The target is the response regulator protein TodT from Gimesia.

Target sequence: MNMDNLFPDIFLIDDDDAIRNSTSALLNSQGISVIQFNSAEDFLSRTDNTIRGCVISDFHMKEGLNGIDLLKRMQMSDYQLPVIIISGSLTEPDKVEAIASGAYAILEKIDLPQCLLKLINAALNETG

Starting binder sequence: SVKEKLLEILEEARRDGISEELYERVRSIIIESGSPKEIKRRIKELAKEPHPPPEIDLYFNIMVALLQ

Predicted starting complex, target first:
Amino acid sequence: MNMDNLFPDIFLIDDDDAIRNSTSALLNSQGISVIQFNSAEDFLSRTDNTIRGCVISDFHMKEGLNGIDLLKRMQMSDYQLPVIIISGSLTEPDKVEAIASGAYAILEKIDLPQCLLKLINAALNETG
Amino acid sequence: SVKEKLLEILEEARRDGISEELYERVRSIIIESGSPKEIKRRIKELAKEPHPPPEIDLYFNIMVALLQ
């Protein structure tokens, strides 16, 4: 990572190309660079526990690991950054399990355009 | 309701600069369509068009995702 990058890295994981690209574009319009991944496996294979910043991950991914699986893998590998889980229709037990597995917060998809930036800033302040 | 949630998203898109023409087209789709499936199909068709500013595409993609 270039030492003159002043904003923390934002890692975005979502297998919906349209959502992932438009979420990235929204953050880019606010001066925030985003590193994109189309699966939890891709993220885990290309990162390690030295990364800092914030992870934003969809919960439901068509194939492979879901958001709770990701949280558990990150905990087992001792990652040290907050994870925000994006949800469209998460059950209450799944929400409870996500928080118990270390999620910083769960953000409903309807709230993405209005709330994501504030939540990222809150997450970075809590750990950073 | 689903319609109420979609209309809330559309109003936020209006604040973020959706054109008046596009706003009215989407509003009509939400109010006049008889089923969530039909709303989804028609919003996806609109989303294939270019829509400045880029936040508008996110709003449409969220609407489509909520109708799954």

Nothing described here was made or tested in a laboratory: the structures and the binding effects alike are computed predictions.

## Leu58Asn

Predicted binding by the Leu58Asn mutant trailed that of the baseline, here the starting design, by a wide margin. Position 58 is in the binder's helix 4, where Leu58 was modelled against the target's Ser22, Leu26 and Pro113. With Asn58 the model gave no reliable placement, so there are no new contacts to compare. Asparagine's polar side chain probably suits the nonpolar Leu26 and Pro113 poorly. The baseline was unchanged.

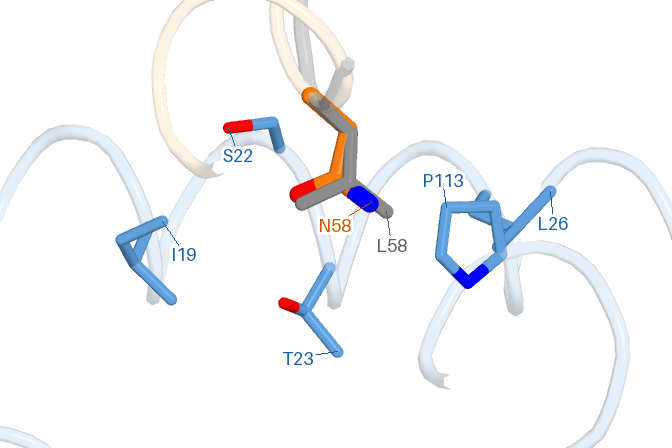
Leu58Asn laid onto the earlier design's pose, with the old side chain in gray, the new one in orange and target residues Ile19, Ser22, Thr23, Leu26 and Pro113 in blue. Dashes in these pictures mark polar contacts in a single prediction; the discussion ignores those that don't recur across predictions.

## Pro54Met

According to the prediction, the Pro54Met mutant bound the target far worse than the baseline. Pro54, also in helix 4, had rested against the target's Ala25. The methionine version had no trustworthy pose, so its contacts are unknown. Methionine is nonpolar too, so polarity is unlikely to be the problem; its longer, more flexible side chain may be. The starting design remained the baseline.

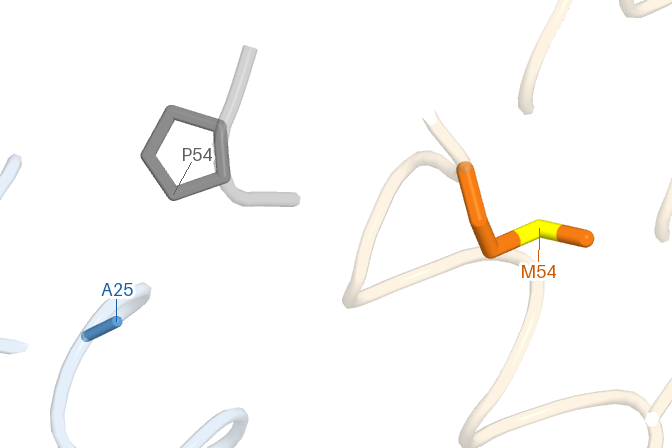
Pro54Met laid onto the earlier design's pose, with the target's Ala25.

## Tyr59Leu

With Tyr59Leu, predicted binding came out weaker than for the baseline. Tyr59 is in helix 4, and its aromatic ring had lain against the target's Pro113. The model was unsure how the Leu59 mutant would sit, so the fate of that contact is unclear. Leucine is nonpolar but has no ring, and the loss of aromatic surface beside proline may have mattered. The edit was dropped.

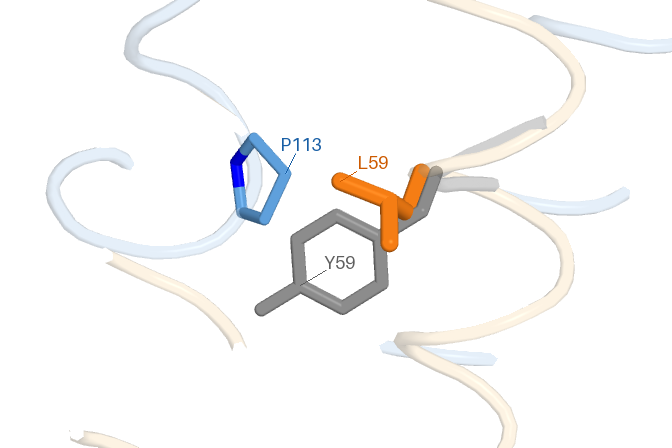
Tyr59Leu beside the target's Pro113.

## Glu12Tyr

Once Glu12Tyr was introduced, the predicted interaction between this binder and the target strengthened. Position 12 is in helix 1, where Glu12 had packed against the target's Gln114. Tyr12 instead packed against the target's Ile110. An aromatic ring is likely a better partner for nonpolar isoleucine than a charged side chain would be. The mutant became the new baseline, so the edits that follow were made with Tyr12 in place.

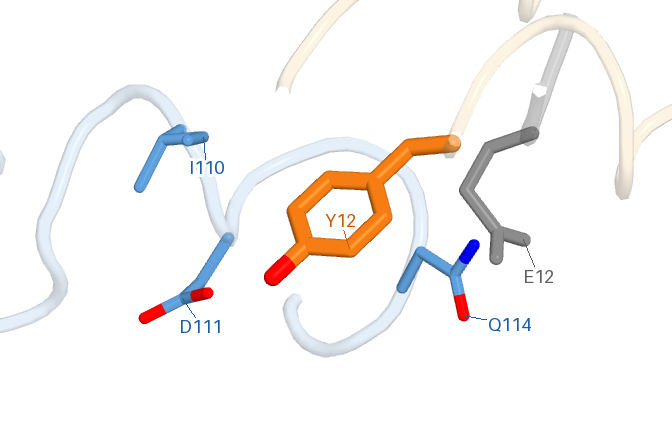
Glu12Tyr with the target's Ile110, Asp111 and Gln114.

## Leu58Gln with Gln68Asn

Predicted binding by the Leu58Gln, Gln68Asn double mutant fell far short of the baseline's. Leu58 now contacted the target's Ser22, Thr23, Leu112 and Pro113, while Gln68, in the loop at the binder's end, only brushed the target's Asp16. Neither new residue had a dependable position in the model. Polar glutamine was probably a poor match for Leu112 and Pro113, as asparagine seemed to be earlier, but the paired edits cannot be separated. The Tyr12 design stayed the baseline.

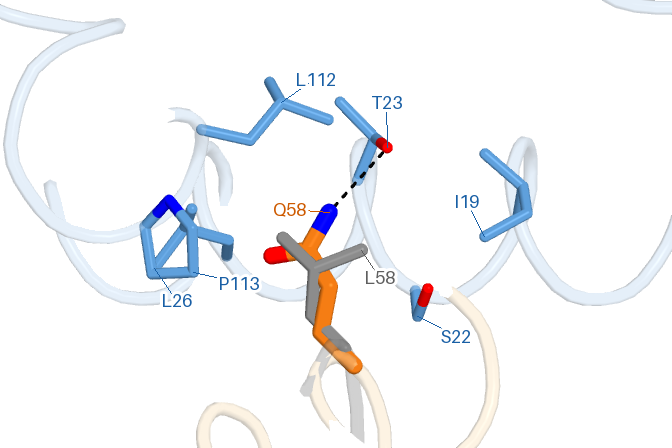
Leu58Gln with the target's Ile19, Ser22, Thr23, Leu26, Leu112 and Pro113.

## Leu66Arg

According to the prediction, the Leu66Arg mutant bound the target about as well as the baseline. Leu66, near the end of helix 4, had made only slight contact with the target's Gly88, and Arg66 made no lasting contact at all. Elsewhere, the binder's Ile62 lost its packing against the target's Leu112. A side chain with so little to hold was probably easy to exchange, even for a charged one. The edit was not carried forward.

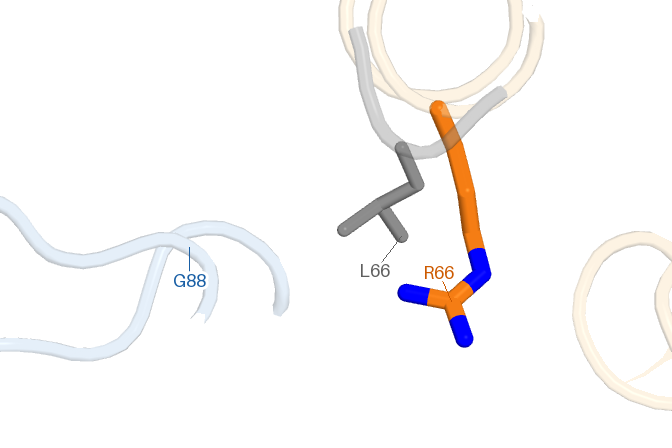
Leu66Arg near the target's Gly88.

## Pro54Ser

With Pro54Ser, predicted binding came out weaker than for the baseline. In the Tyr12 design, Pro54 packed against the target's Leu26. Ser54 reached Ala25, Leu26 and Ser29, but touched each only lightly. Serine is smaller and more polar than proline, which may explain the looser fit against Leu26. The baseline stood.

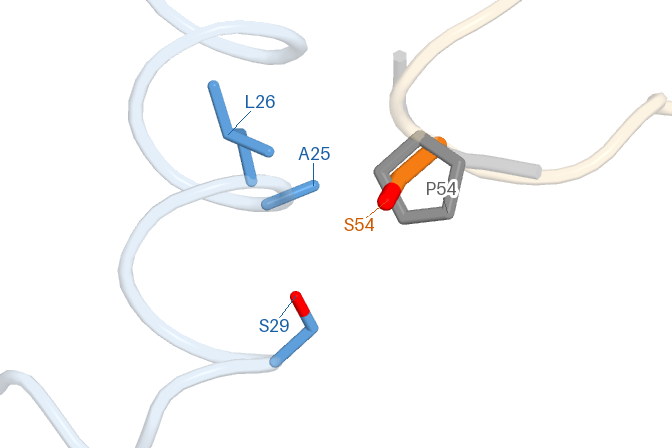
Pro54Ser with the target's Ala25, Leu26 and Ser29.

## Pro54Tyr

Once Pro54Tyr was introduced, the predicted interaction between this binder and the target weakened greatly. This edit replaced the same proline, with its packing against the target's Leu26, by a large aromatic residue. The model offered no pose for Tyr54 that could be relied on. Sheer size is a plausible reason, since methionine, also bulkier than proline, had fared badly here too. Pro54 was kept.

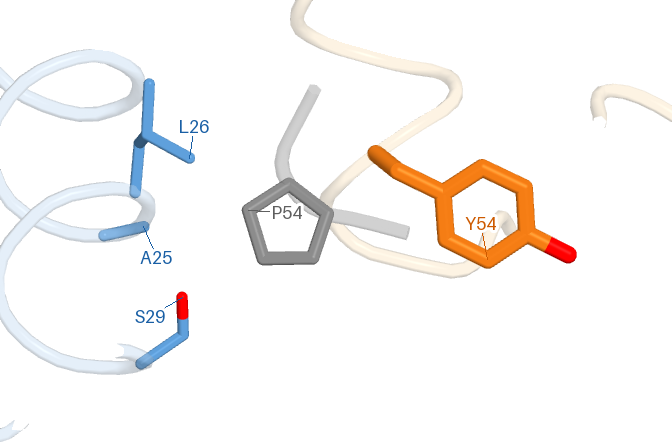
Pro54Tyr laid onto the earlier design's pose, with the target's Ala25, Leu26 and Ser29.

## Pro52Leu with Leu66Arg

Predicted binding by the Pro52Leu, Leu66Arg double mutant surpassed that of the baseline. Position 52 is in the loop before helix 4 and had no lasting target contact with either residue. Arg66 touched the target's Gly88 as lightly as Leu66 had.

The changes lay elsewhere. The binder's Asp16 now packed against the target's Gln114, and its Asp57 hydrogen-bonded to the target's Ser22. In exchange, Asn61 lost a hydrogen bond to the backbone of the target's Ala18 and its packing on Ile19, and Ile62 lost Leu112. Since Leu66Arg alone had made little difference, Pro52Leu may have contributed, by itself or in combination, but it was not tested alone. Both edits entered the new baseline.

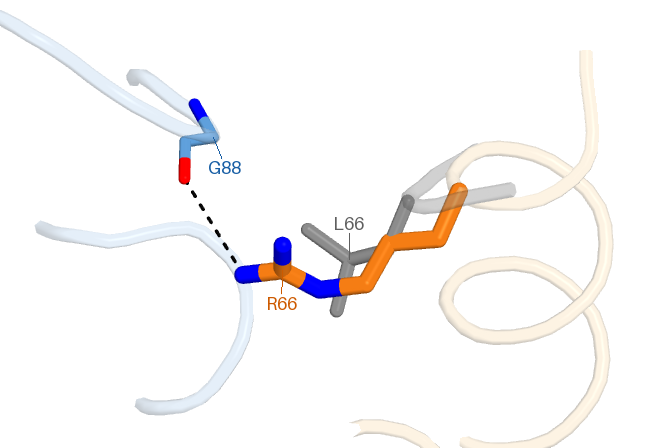
Leu66Arg, from the double mutant, near the target's Gly88.

## Ala65Ser

According to the prediction, the Ala65Ser mutant bound the target no differently from the baseline, give or take. Ala65, in helix 4, had lightly touched the target's Asp16. Ser65 did the same and also grazed Ile19. Both side chains are small, so the swap probably disturbed little. Ala65 stayed in the baseline.

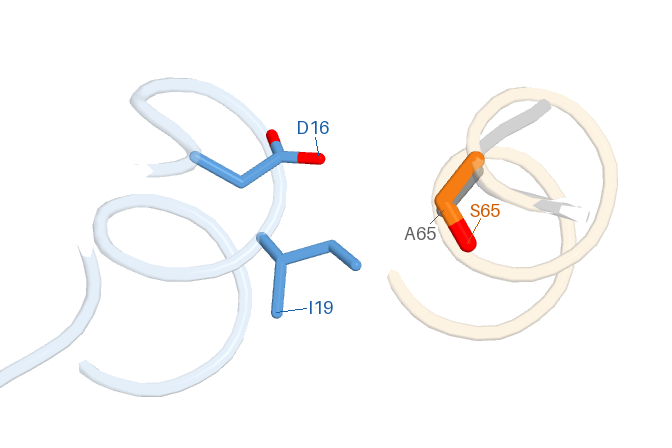
Ala65Ser with the target's Asp16 and Ile19.

## Ile62Val

With Ile62Val, predicted binding came out far weaker than for the baseline. Ile62, in helix 4, had packed against the target's Lys109 and Pro113; Val62 kept Lys109 but lost Pro113. The binder's Asn61 and Ala65 both gained packing on the target's Ile19, which evidently did not compensate. Valine is smaller by one carbon, and that lost nonpolar surface may have cost the proline contact. The edit was set aside.

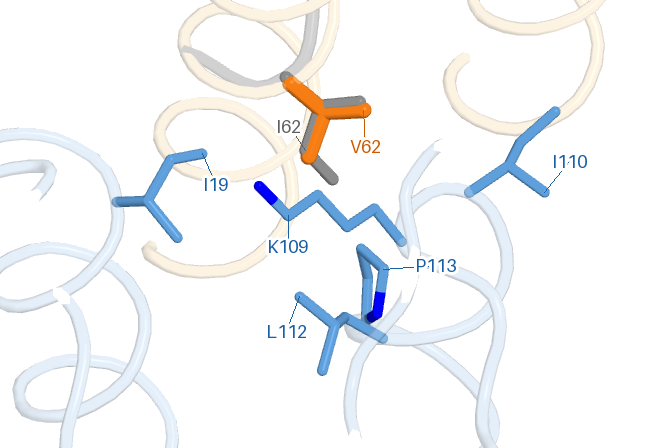
Ile62Val with the target's Ile19, Lys109, Ile110, Leu112 and Pro113.

## Asn61Tyr

Once Asn61Tyr was introduced, the predicted interaction between this binder and the target weakened severely. Asn61, in helix 4, had packed against the target's Ala18 and hydrogen-bonded to its Ser22. Tyr61 had no clear position in the model. A much larger aromatic side chain may simply not fit where the compact, polar asparagine did. Asn61 was retained.

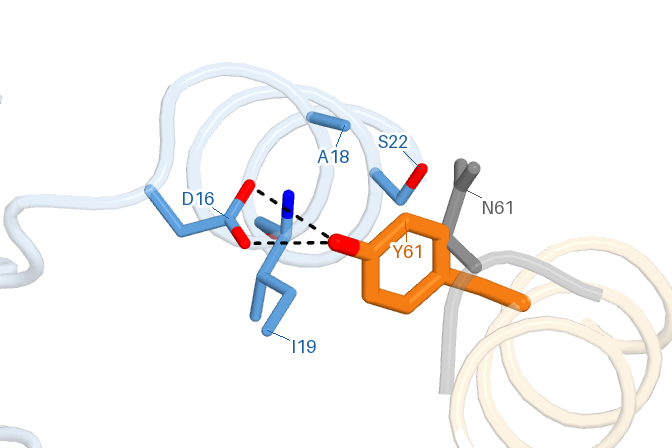
Asn61Tyr with the target's Asp16, Ala18, Ile19 and Ser22.

## Tyr59Leu with Val64Ile

Predicted binding by the Tyr59Leu, Val64Ile double mutant trailed that of the baseline by a long way. Leu59 still packed against the target's Pro113, as Tyr59 had, and position 64, in the same helix, had no lasting target contact before or after. The binder's Glu8, in helix 1, lost its packing on the target's Ile110. The missing aromatic ring may again have hurt, as Tyr59Leu had also done poorly alone, but the share due to Val64Ile is unknown. Neither edit was kept.

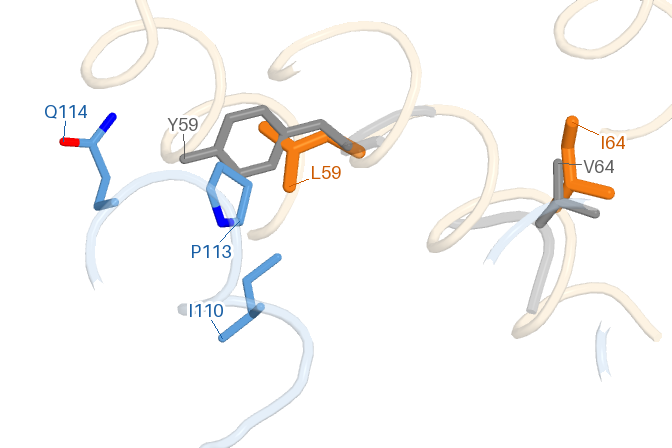
Tyr59Leu and Val64Ile with the target's Ile110, Pro113 and Gln114.

## Asp16Thr

According to the prediction, the Asp16Thr mutant bound the target about as well as the baseline. The binder's Asp16, in helix 1, had packed against and hydrogen-bonded to the target's Gln114. Thr16 kept the packing but not the hydrogen bond. Meanwhile, the binder's Tyr59 gained a hydrogen bond to Gln114, and Glu55 gained packing on Pro113. These gains may have offset the loss. Asp16 remained in the baseline.

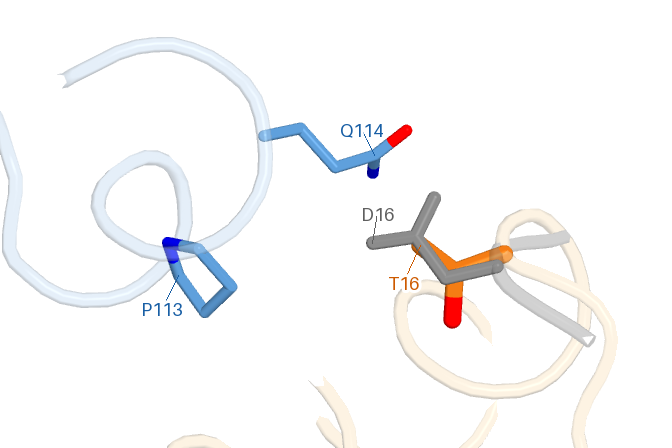
Asp16Thr with the target's Pro113 and Gln114.

## Leu58Val

With Leu58Val, predicted binding came out weaker than for the baseline. Val58 kept Leu58's contacts with the target's Ser22, Leu112 and Pro113 and even added Leu26. Around it, the binder's Glu55, Asp57 and Tyr59 gained packing on Pro113, Ser22 and Ile110, respectively. However, Asp57 and Asn61 both lost hydrogen bonds to Ser22, and Glu8 lost Ile110. Those lost hydrogen bonds may have outweighed the extra packing. Leu58 stayed.

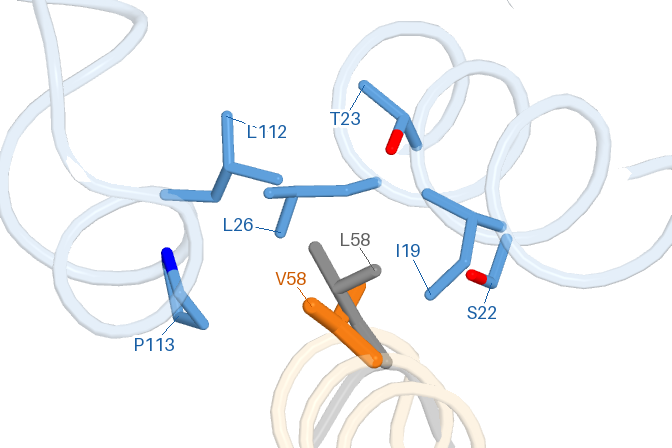
Leu58Val with the target's Ile19, Ser22, Thr23, Leu26, Leu112 and Pro113.

## Glu55Asn

Once Glu55Asn was introduced, the predicted interaction between this binder and the target strengthened. Position 55 is near the start of helix 4, and both Glu55 and Asn55 only skimmed the target's Leu26 and Pro113. The binder's Asn61 also gained packing on the target's Ile19. Removing a negative charge beside two nonpolar residues may have helped. Asn55 joined the baseline.

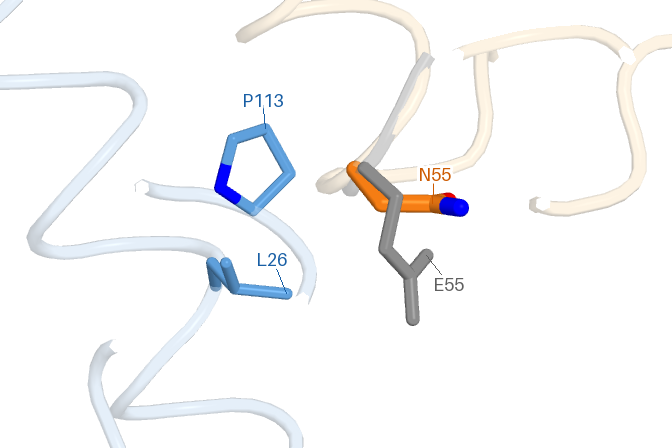
Glu55Asn with the target's Leu26 and Pro113.

## Asn61Leu

Predicted binding by the Asn61Leu mutant fell far below that of the baseline. Asn61 now packed against the target's Ala18 and Ile19 and hydrogen-bonded to Ser22. The model could not place Leu61 with any assurance. Leucine is close to asparagine in size but cannot form side-chain hydrogen bonds, so losing the link to Ser22 is a likely factor. The edit was rejected.

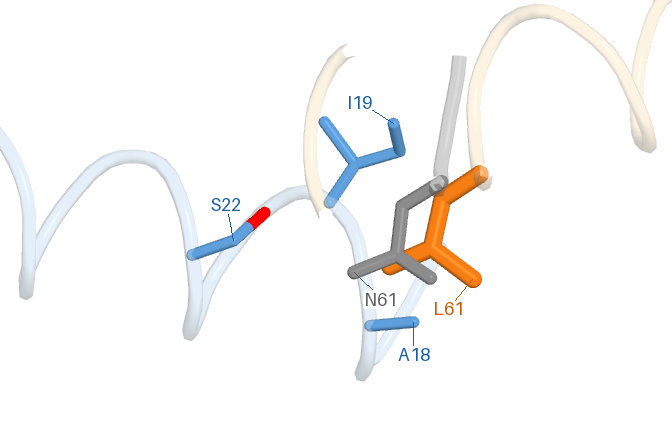
Asn61Leu laid onto the earlier design's pose, with the target's Ala18, Ile19 and Ser22.

## Ile9Leu

According to the prediction, the Ile9Leu mutant bound the target worse than the baseline. Position 9 is in helix 1, and both residues packed against the target's Ile110. The binder's Ile62 gained Leu112 but lost Ile19. Isoleucine and leucine are similarly greasy and differ mainly in shape, and the contacts do not clearly explain the drop. Ile9 was kept.

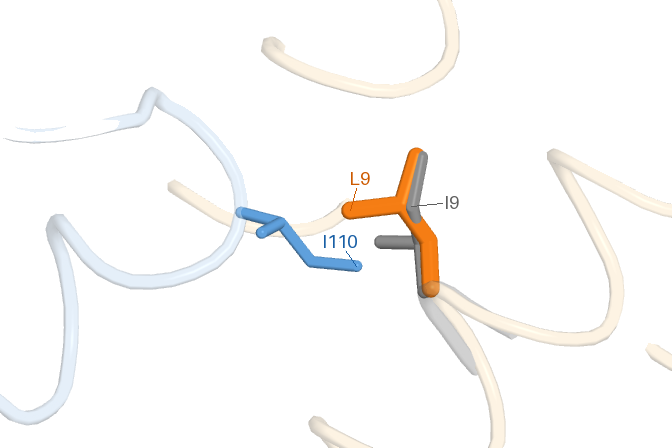
Ile9Leu beside the target's Ile110.

## The final design

The best design overall was the Glu55Asn mutant, which also carries Glu12Tyr, Pro52Leu and Leu66Arg. It was predicted to bind far better than the starting design, with a confidently modelled interface.

Final binder sequence: SVKEKLLEILEYARRDGISEELYERVRSIIIESGSPKEIKRRIKELAKEPHLPPNIDLYFNIMVARLQ

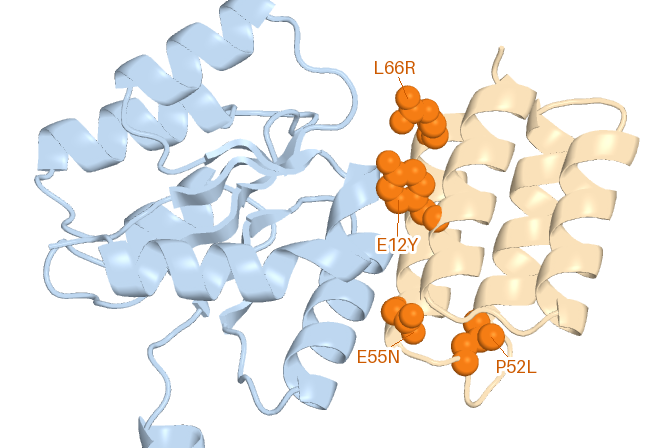
The whole final complex, with the target in pale blue, the binder in pale orange and the side chains that differ from the start as orange spheres.

## What this target wants from a binder

The predictions favor a helix 4 that lays nonpolar side chains against the target, with one well-placed polar residue among them. Leu58 meets Ile19, Ser22, Leu112 and Pro113 of the target; polar replacements did badly, and even valine fell short. Ile62 should keep its full size, since valine was much worse. Tyr59 is best left aromatic beside Pro113. Pro54 suits Ala25 and Leu26 better than anything smaller or larger that was tried. Asn61 is the polar exception: it packs on Ala18 and Ile19 and hydrogen-bonds to Ser22, and neither tyrosine nor leucine could stand in for it.

From helix 1, the predictions favor nonpolar or aromatic contact with the target's Ile110, through Ile9 and Tyr12. Leucine at position 9 was worse, for reasons the contacts leave open.

The edges are more forgiving. Serine at position 65 and threonine at position 16 changed little, as did arginine at position 66 on its own. At position 55, asparagine was favored over glutamate. Leucine at position 52 remains a tentative choice, because it was only tried together with Leu66Arg.

What to avoid, on these predictions, is polar side chains at position 58, bulky ones at position 54, a large or purely nonpolar residue in place of Asn61, and trimming the nonpolar residues at positions 58 and 62.